The target is thioredoxin from Spirosoma.

Target sequence: MNTGRTKRLVPSVTLPVLLTFIPTDDKPYSAVQEMISELQYQLEGKIRVLKIEAAAHPAIVRSFGLQRLPAFILLLQGTELWRQEGMPNTSLLDLLPRNLLPA

Starting nanobody, numbered sequentially rather than by an antibody scheme: QVQLVEYGGGSVQAGGYLRLSCVASGSISGIDLMGWYRQAPGKERELVASIIDNSWTYYADSVKGRFTISRDNAKNTVYLQMNSLKPEDTAVYYCAAYDTDELITSYWGQGTQVTVSS

Structure prediction before any mutation:
Amino acid sequence: MNTGRTKRLVPSVTLPVLLTFIPTDDKPYSAVQEMISELQYQLEGKIRVLKIEAAAHPAIVRSFGLQRLPAFILLLQGTELWRQEGMPNTSLLDLLPRNLLPA
Amino acid sequence: QVQLVEYGGGSVQAGGYLRLSCVASGSISGIDLMGWYRQAPGKERELVASIIDNSWTYYADSVKGRFTISRDNAKNTVYLQMNSLKPEDTAVYYCAAYDTDELITSYWGQGTQVTVSS
Repeated sequence: MNTGRTKRLVPSVTLPVLLTFIPTDDKPYSAVQEMISELQYQLEGKIRVLKIEAAAHPAIVRSFGLQRLPAFILLLQGTELWRQEGMPNTSLLDLLPRNLLPA
Repeated sequence: QVQLVEYGGGSVQAGGYLRLSCVASGSISGIDLMGWYRQAPGKERELVASIIDNSWTYYADSVKGRFTISRDNAKNTVYLQMNSLKPEDTAVYYCAAYDTDELITSYWGQGTQVTVSS
């Protein structure tokens, strides 16, 4: 069924991408999904925040060498600028290196 | 729902080339991660290449340097250019798309056969 989503596929030529790798384990990680949804809202138009279920993408997880989940990887035009492995003990908004992003 | 249709499969001699395309239709918002998988008889399906947005790409070691994934968002199409084909590349190739706005939804094409003869 069409979901009612109105976004169209458009080229994102310059926006950074924050990959968020979500573990498949149950309730201990529902705070992760809430945190990620809040990030998507706060960063709309500035950073594309993508949710990736880690168990569905083992080759991608291995490609990044991830050893702890959840994990967060900031990319700009394919280049990794920053990562956080494991649940942060402070807000991801505070940890993101905004001074490393182009204007 | 998202529908994916693969094109471009066929038979080719070793050393040859093919270009696969995968056209996405339907409610395609939030589809930022796409990829090509393949499955040879008696083997598990394996990831061949992935693309996130238009910039980050991944390739399996077995195809690195020979295959190129690319994407045309205006046409909602992802491509796999396959060069220097080997008999070991013989498989059914599947396009996959993943909804990165809503965690668990994945979409798959029907698959297209690629056969590489020596």

Every structure here is computed, and every verdict on binding is a prediction drawn from those structures, not a measurement.

The binder's Asp99, in CDR3, has no stable contact with the target. Is the D99Y mutant worth pursuing for binding?

Result: No, it is predicted to bind far worse, and no reliable complex emerges. Contacts don't explain this, though aspartate may help shape the loop. The starting design remains the parent.

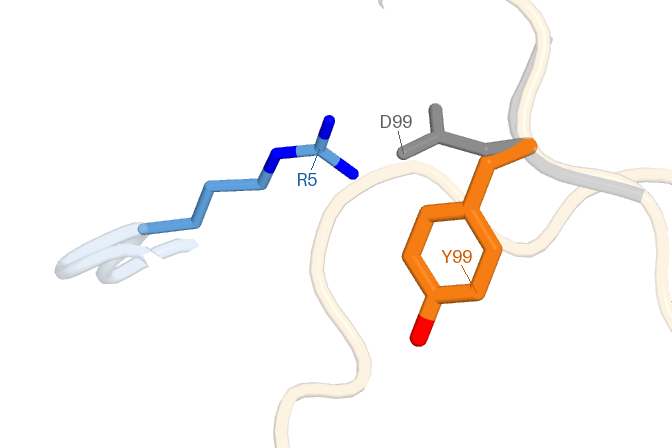
D99Y overlaid on the parent's pose near target Arg5, with the old side chain gray, the new one orange and target residues blue. The close-ups each come from a single predicted structure, whose polar contacts are dashed; the text counts only contacts that most of the models share.

Thr105, also in CDR3, has no lasting hold on the target. Is the T105V mutant worse at binding than the parent?

Result: Yes, far worse in the prediction, with no trustworthy pose. Valine is similar in shape but lacks the hydroxyl, which may matter within the nanobody itself.

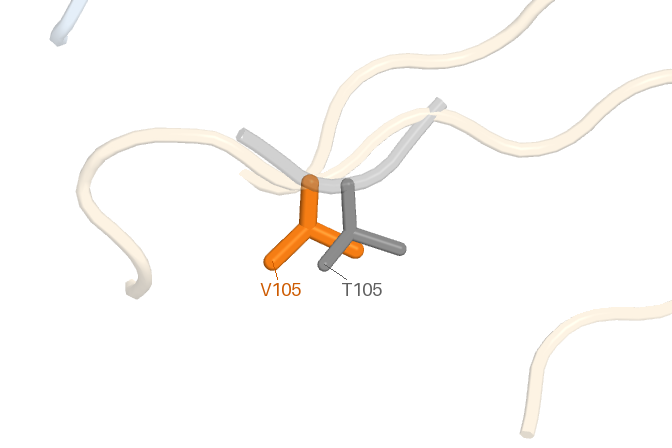
T105V, with no target residue close enough to draw.

Neighbouring Ile104 likewise makes no steady contact. True or false: the I104V mutant binds less tightly than the parent.

Result: False; it is predicted to bind more tightly and becomes the parent. Valine makes no steady contact either, so the interface offers no direct explanation.

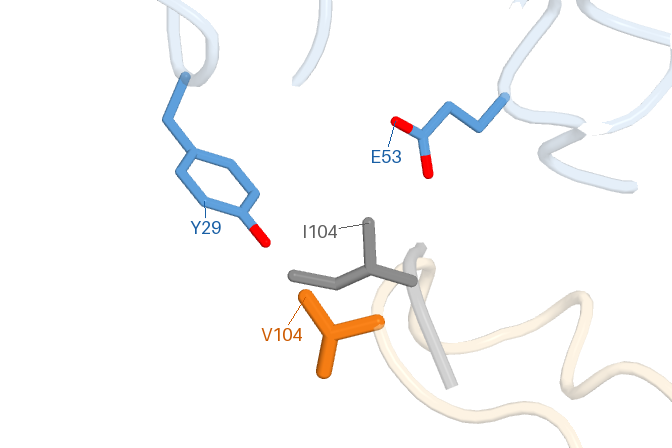
I104V near target Tyr29 and Glu53.

Tyr58 in CDR2 rests on the target's helical Ala59 and Ser63, while Leu103 in CDR3 lies against its Ile22, Lys51, Ile52 and Glu53. Would the Y58L+L103R mutant outcompete the parent?

Result: No, it would be expected to lose badly. Leu58 keeps the helix contacts and adds target Ile60, but Arg103 loses its grip. A charged side chain may suit that partly hydrophobic patch poorly, though neither mutation is tested alone.

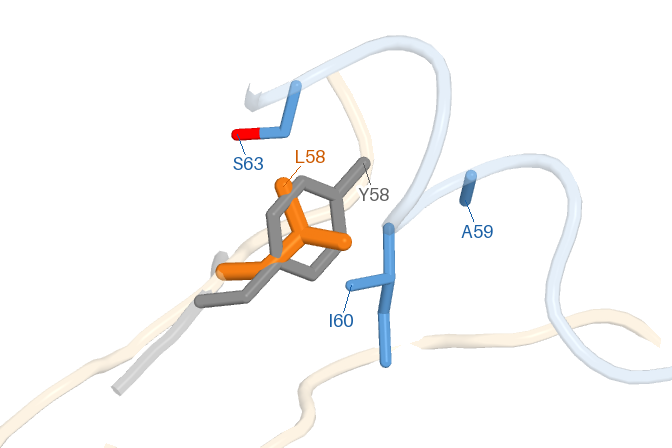
Y58L beside target Ala59, Ile60 and Ser63.

Asp32 in CDR1 forms a salt bridge with target Arg48 and leans on target Leu50. If we swap in D32G, does the binder hold on any differently?

Result: Yes, it is predicted to hold on better, and D32G is carried forward. Gly32 only grazes those residues, while the binder's Trp56 gains contact with target Ser63. The salt bridge seems dispensable, and removing the side chain may let the loops settle more snugly.

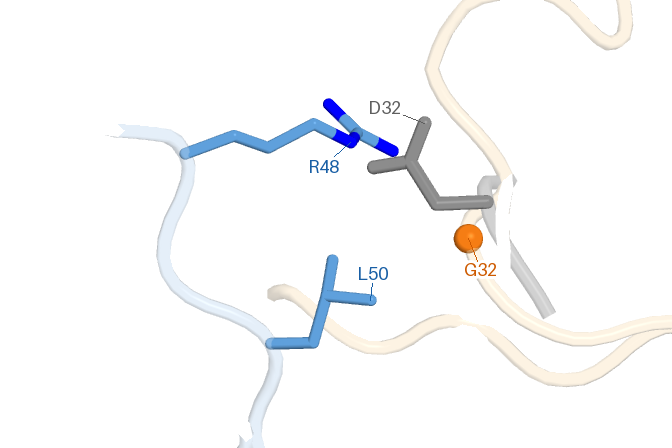
D32G beside target Arg48 and Leu50.

Tyr98 in CDR3 sits against target His57. Is the Y98G mutant worth pursuing for binding?

Result: No, predicted binding is far worse, and the binder finds no convincing position. Glycine probably costs both the ring's packing on the histidine and some loop rigidity.

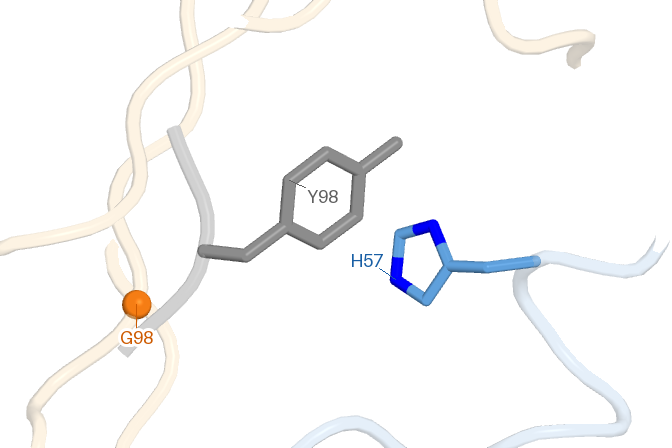
Y98G beside target His57.

Leu33 in CDR1 touches target His57 and Ile60, and Asp53 in CDR2 forms a salt bridge with target Arg48. Is the L33Y+D53S mutant worse at binding than the parent?

Result: Yes, it is computed to be far worse, with no dependable pose. Tyrosine may be too bulky, and serine cannot supply the charge pair; either or both could be responsible.

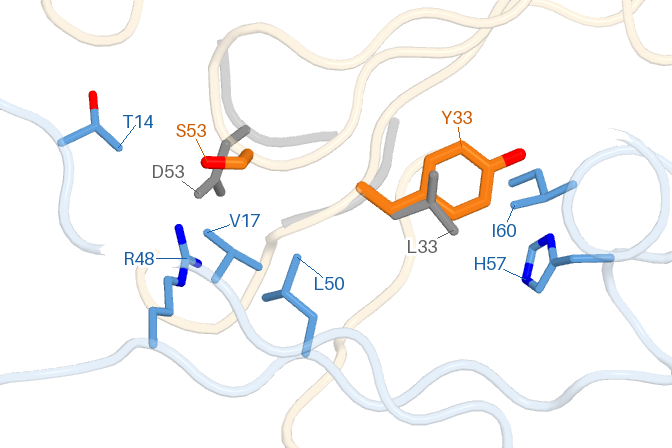
L33Y+D53S with target residues including Arg48, Leu50, His57 and Ile60.

Thr100 in CDR3 lies on target Leu50 and makes a backbone-to-backbone hydrogen bond with target Lys51. True or false: the T100R mutant binds less tightly than the parent.

Result: True, it is predicted to bind far less tightly and does not dock convincingly. Threonine favors the extended backbone that pairs with a strand, whereas arginine may crowd the site and bring positive charge near target Arg48 and Lys51.

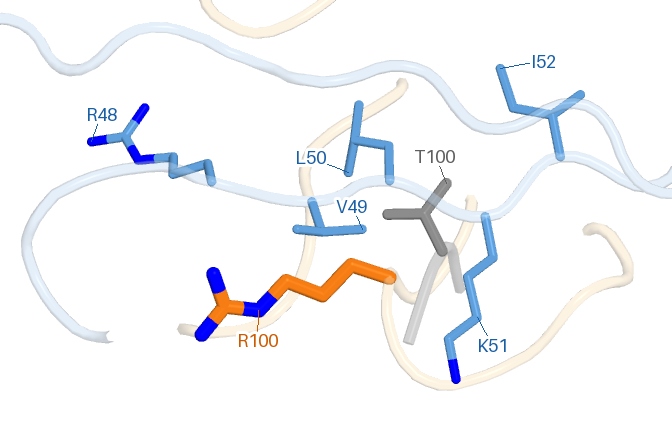
T100R along the target strand from Arg48 to Ile52.

The parent still has Leu33 against target His57 and Ile60. Would the L33I mutant outcompete it?

Result: Yes, by prediction it plausibly would, and it becomes the parent. Ile33 keeps His57 and trades Ile60 for the target's Ile52. Meanwhile the binder's own Ile52 picks up target Ile60, and its Asp53 reaches target Val17. Branching nearer the backbone seems to improve the fit of the surrounding residues.

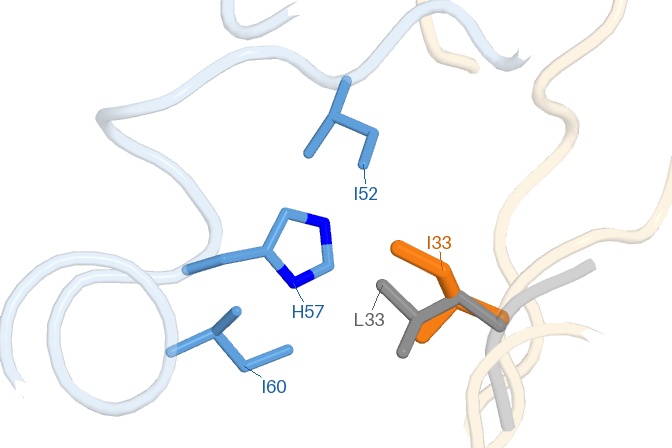
L33I among target Ile52, His57 and Ile60.

In this parent, Leu103 rests on target Ile22. If we swap in L103I, does the binder hold on any differently?

Result: Not really; predicted binding is about the same, and leucine stays. Ile103 also touches target Lys51, Ile52 and Glu53, as leucine does in earlier models. Either hydrophobic shape appears to serve.

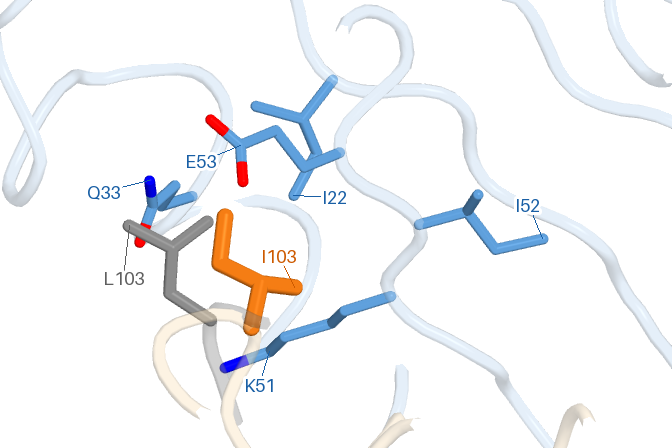
L103I near target Ile22, Lys51, Ile52 and Glu53.

The binder's Ile33 sits against target Ile52 and His57, while Asp101 in CDR3 only brushes target Gln40 and Lys51. Is the I33F+D101G mutant worth pursuing for binding?

Result: No, it is predicted to bind far worse and yields no credible complex. An aromatic ring at position 33 may again be too large, but glycine at 101 could also loosen CDR3, so the cause is unresolved.

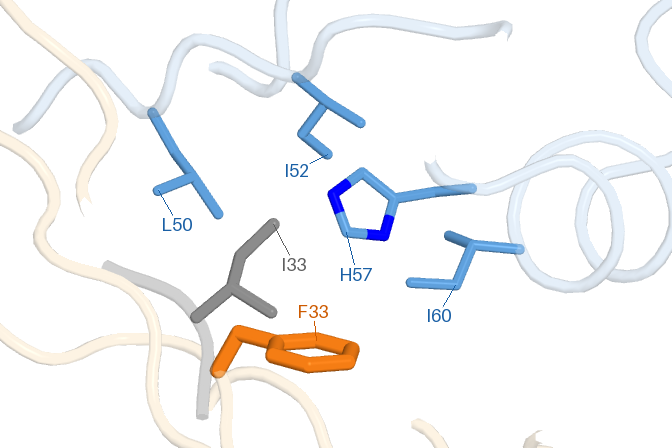
I33F among target Leu50, Ile52, His57 and Ile60.

Thr100 now packs against both Leu50 and Lys51 of the target, keeping its backbone hydrogen bond. Is the T100R mutant, made in this newer parent, worse at binding?

Result: Yes, far worse by prediction, again without a reliable pose. The repeat suggests that arginine is a poor match for this strand in either background.

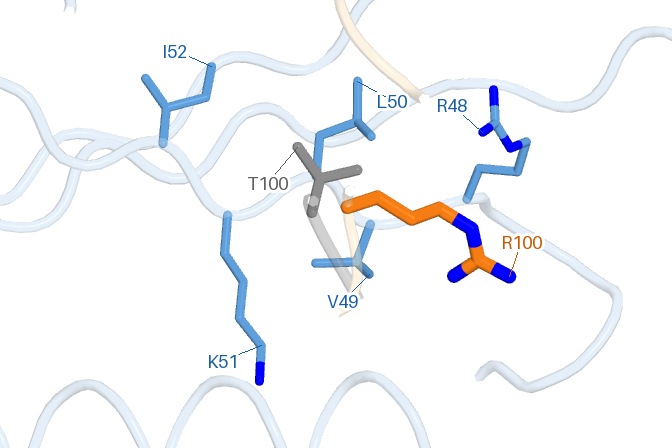
T100R in the newer parent, beside target Arg48, Leu50 and Lys51.

Trp56 in CDR2 spreads across target Ile60, Ser63, Phe64, Leu75 and Gly78. True or false: the W56S mutant binds less tightly than the parent.

Result: True, its predicted binding is far weaker. Ser56 merely skims Leu75 and Gly78. A small polar side chain presumably cannot cover the hydrophobic surface that the indole ring buries.

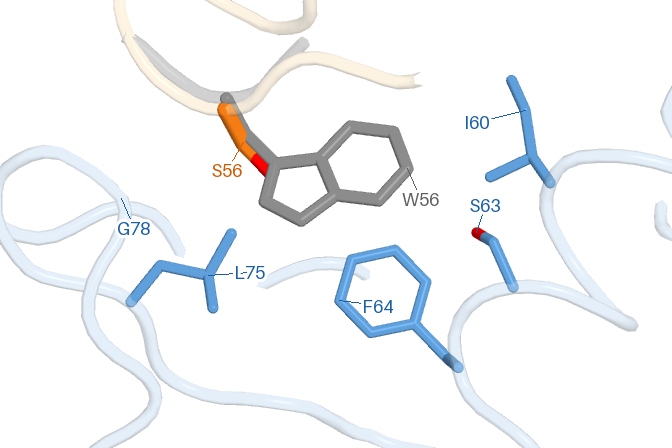
W56S near target Ile60, Ser63, Phe64, Leu75 and Gly78.

Ile28 in CDR1 has no stable target contact, and Val104 only grazes target Glu53. Would the I28T+V104G mutant outcompete the parent?

Result: Yes, it would be expected to, and both mutations are carried forward. Contacts are unchanged at both positions and don't explain the gain. Less bulk at 104 would be consistent with I104V, but neither mutation can be credited alone.

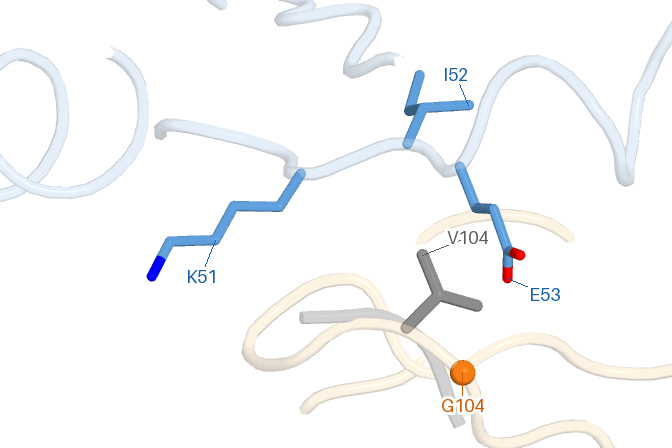
V104G near target Lys51, Ile52 and Glu53.

Tyr98 still meets target His57. If we swap in Y98F, does the binder hold on any differently?

Result: Not really; the two are predicted to hold about equally, and tyrosine stays. Phe98 keeps the histidine contact. Together with Y98G, this suggests that the ring matters and the hydroxyl does not.

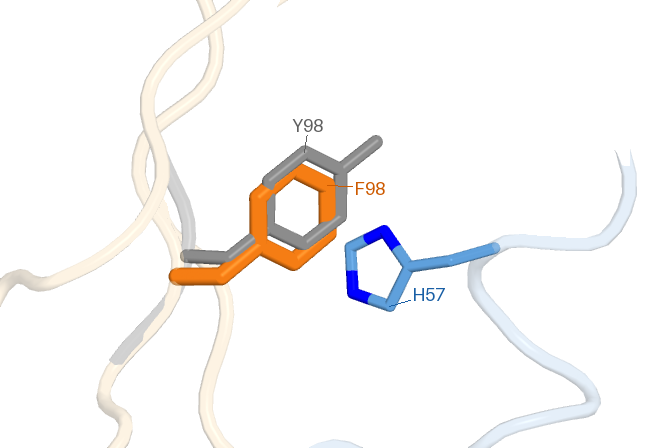
Y98F beside target His57.

Tyr58 now rests on target Ala59. Is the Y58F mutant worth pursuing for binding?

Result: No, it is predicted to bind worse. Phe58 shifts onto target Ile60, Ser63 and Phe64, while the binder's Asp53, Ser55 and Trp56 lose contact with target Val17, Gln77 and Ile60, respectively. Without its hydroxyl, the ring may slide toward the hydrophobic patch and displace the rest of CDR2.

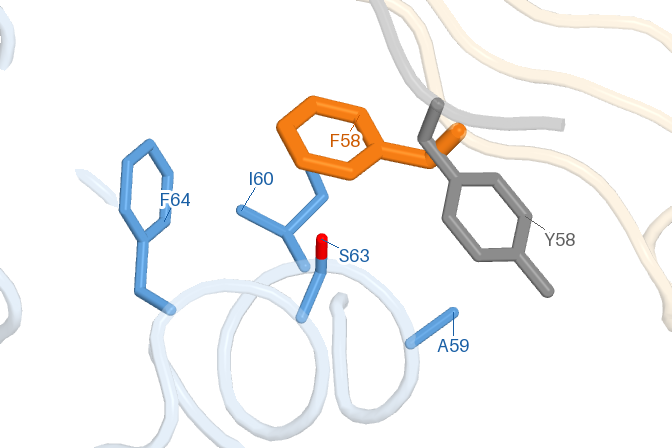
Y58F beside target Ala59, Ile60, Ser63 and Phe64.

The binder's Ile52, in CDR2, nestles against target Leu19 and Ile60. Is the I52E mutant worse at binding than the parent?

Result: Yes, it is predicted to be far worse, with no dependable placement on the target. Burying a carboxylate among hydrophobic side chains is probably too costly.

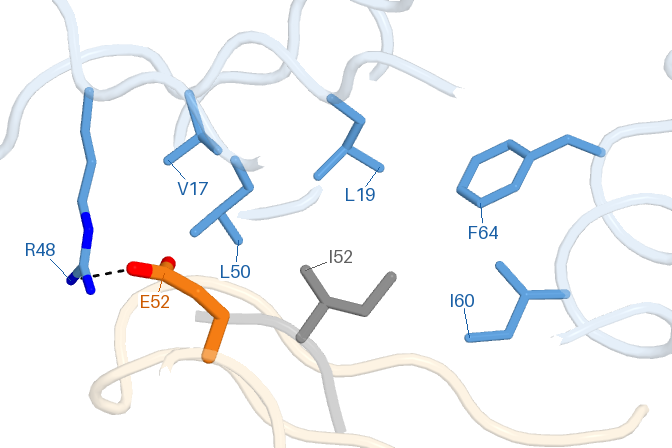
I52E among target residues including Val17, Leu19, Leu50, Ile60 and Phe64.

The best design overall carries I28T+D32G+L33I+I104G relative to the start. It is predicted to bind far better than the starting nanobody, with a confidently modelled interface.

Final sequence: QVQLVEYGGGSVQAGGYLRLSCVASGSTSGIGIMGWYRQAPGKERELVASIIDNSWTYYADSVKGRFTISRDNAKNTVYLQMNSLKPEDTAVYYCAAYDTDELGTSYWGQGTQVTVSS

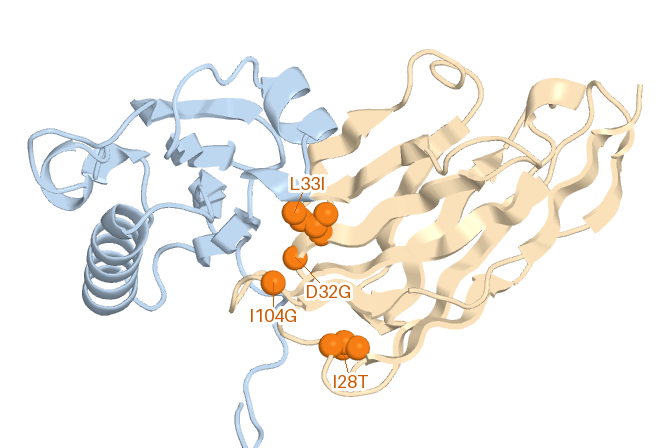
The whole final complex, with the target pale blue, the binder pale orange and the side chains that differ from the start as orange spheres.

The predictions favor a binder that covers this target's hydrophobic patch, using a large aromatic at Trp56 over target Ile60, Phe64 and Leu75, and an aliphatic side chain at position 52 against target Leu19 and Ile60. Alongside these, they favor isoleucine at 33 and an aromatic ring at 98 against target His57, tyrosine at 58 on the helix, and leucine or isoleucine at 103 by target Ile22.

The best model also keeps polar anchors: Thr100 pairs with the backbone of target Lys51, Asp53 bridges to target Arg48, and Ser55 hydrogen-bonds to the backbone of target Gly78. Small residues suit positions 32 and 104.

The predictions disfavor charge at 52, arginine at 100, small replacements at 56 or 98, and phenylalanine at 58. Aromatics at 33, serine at 53, glycine at 101 and arginine at 103 are suspect, but are seen only in double mutants. Asp99 and Thr105 are best left alone, even though neither steadily touches the target.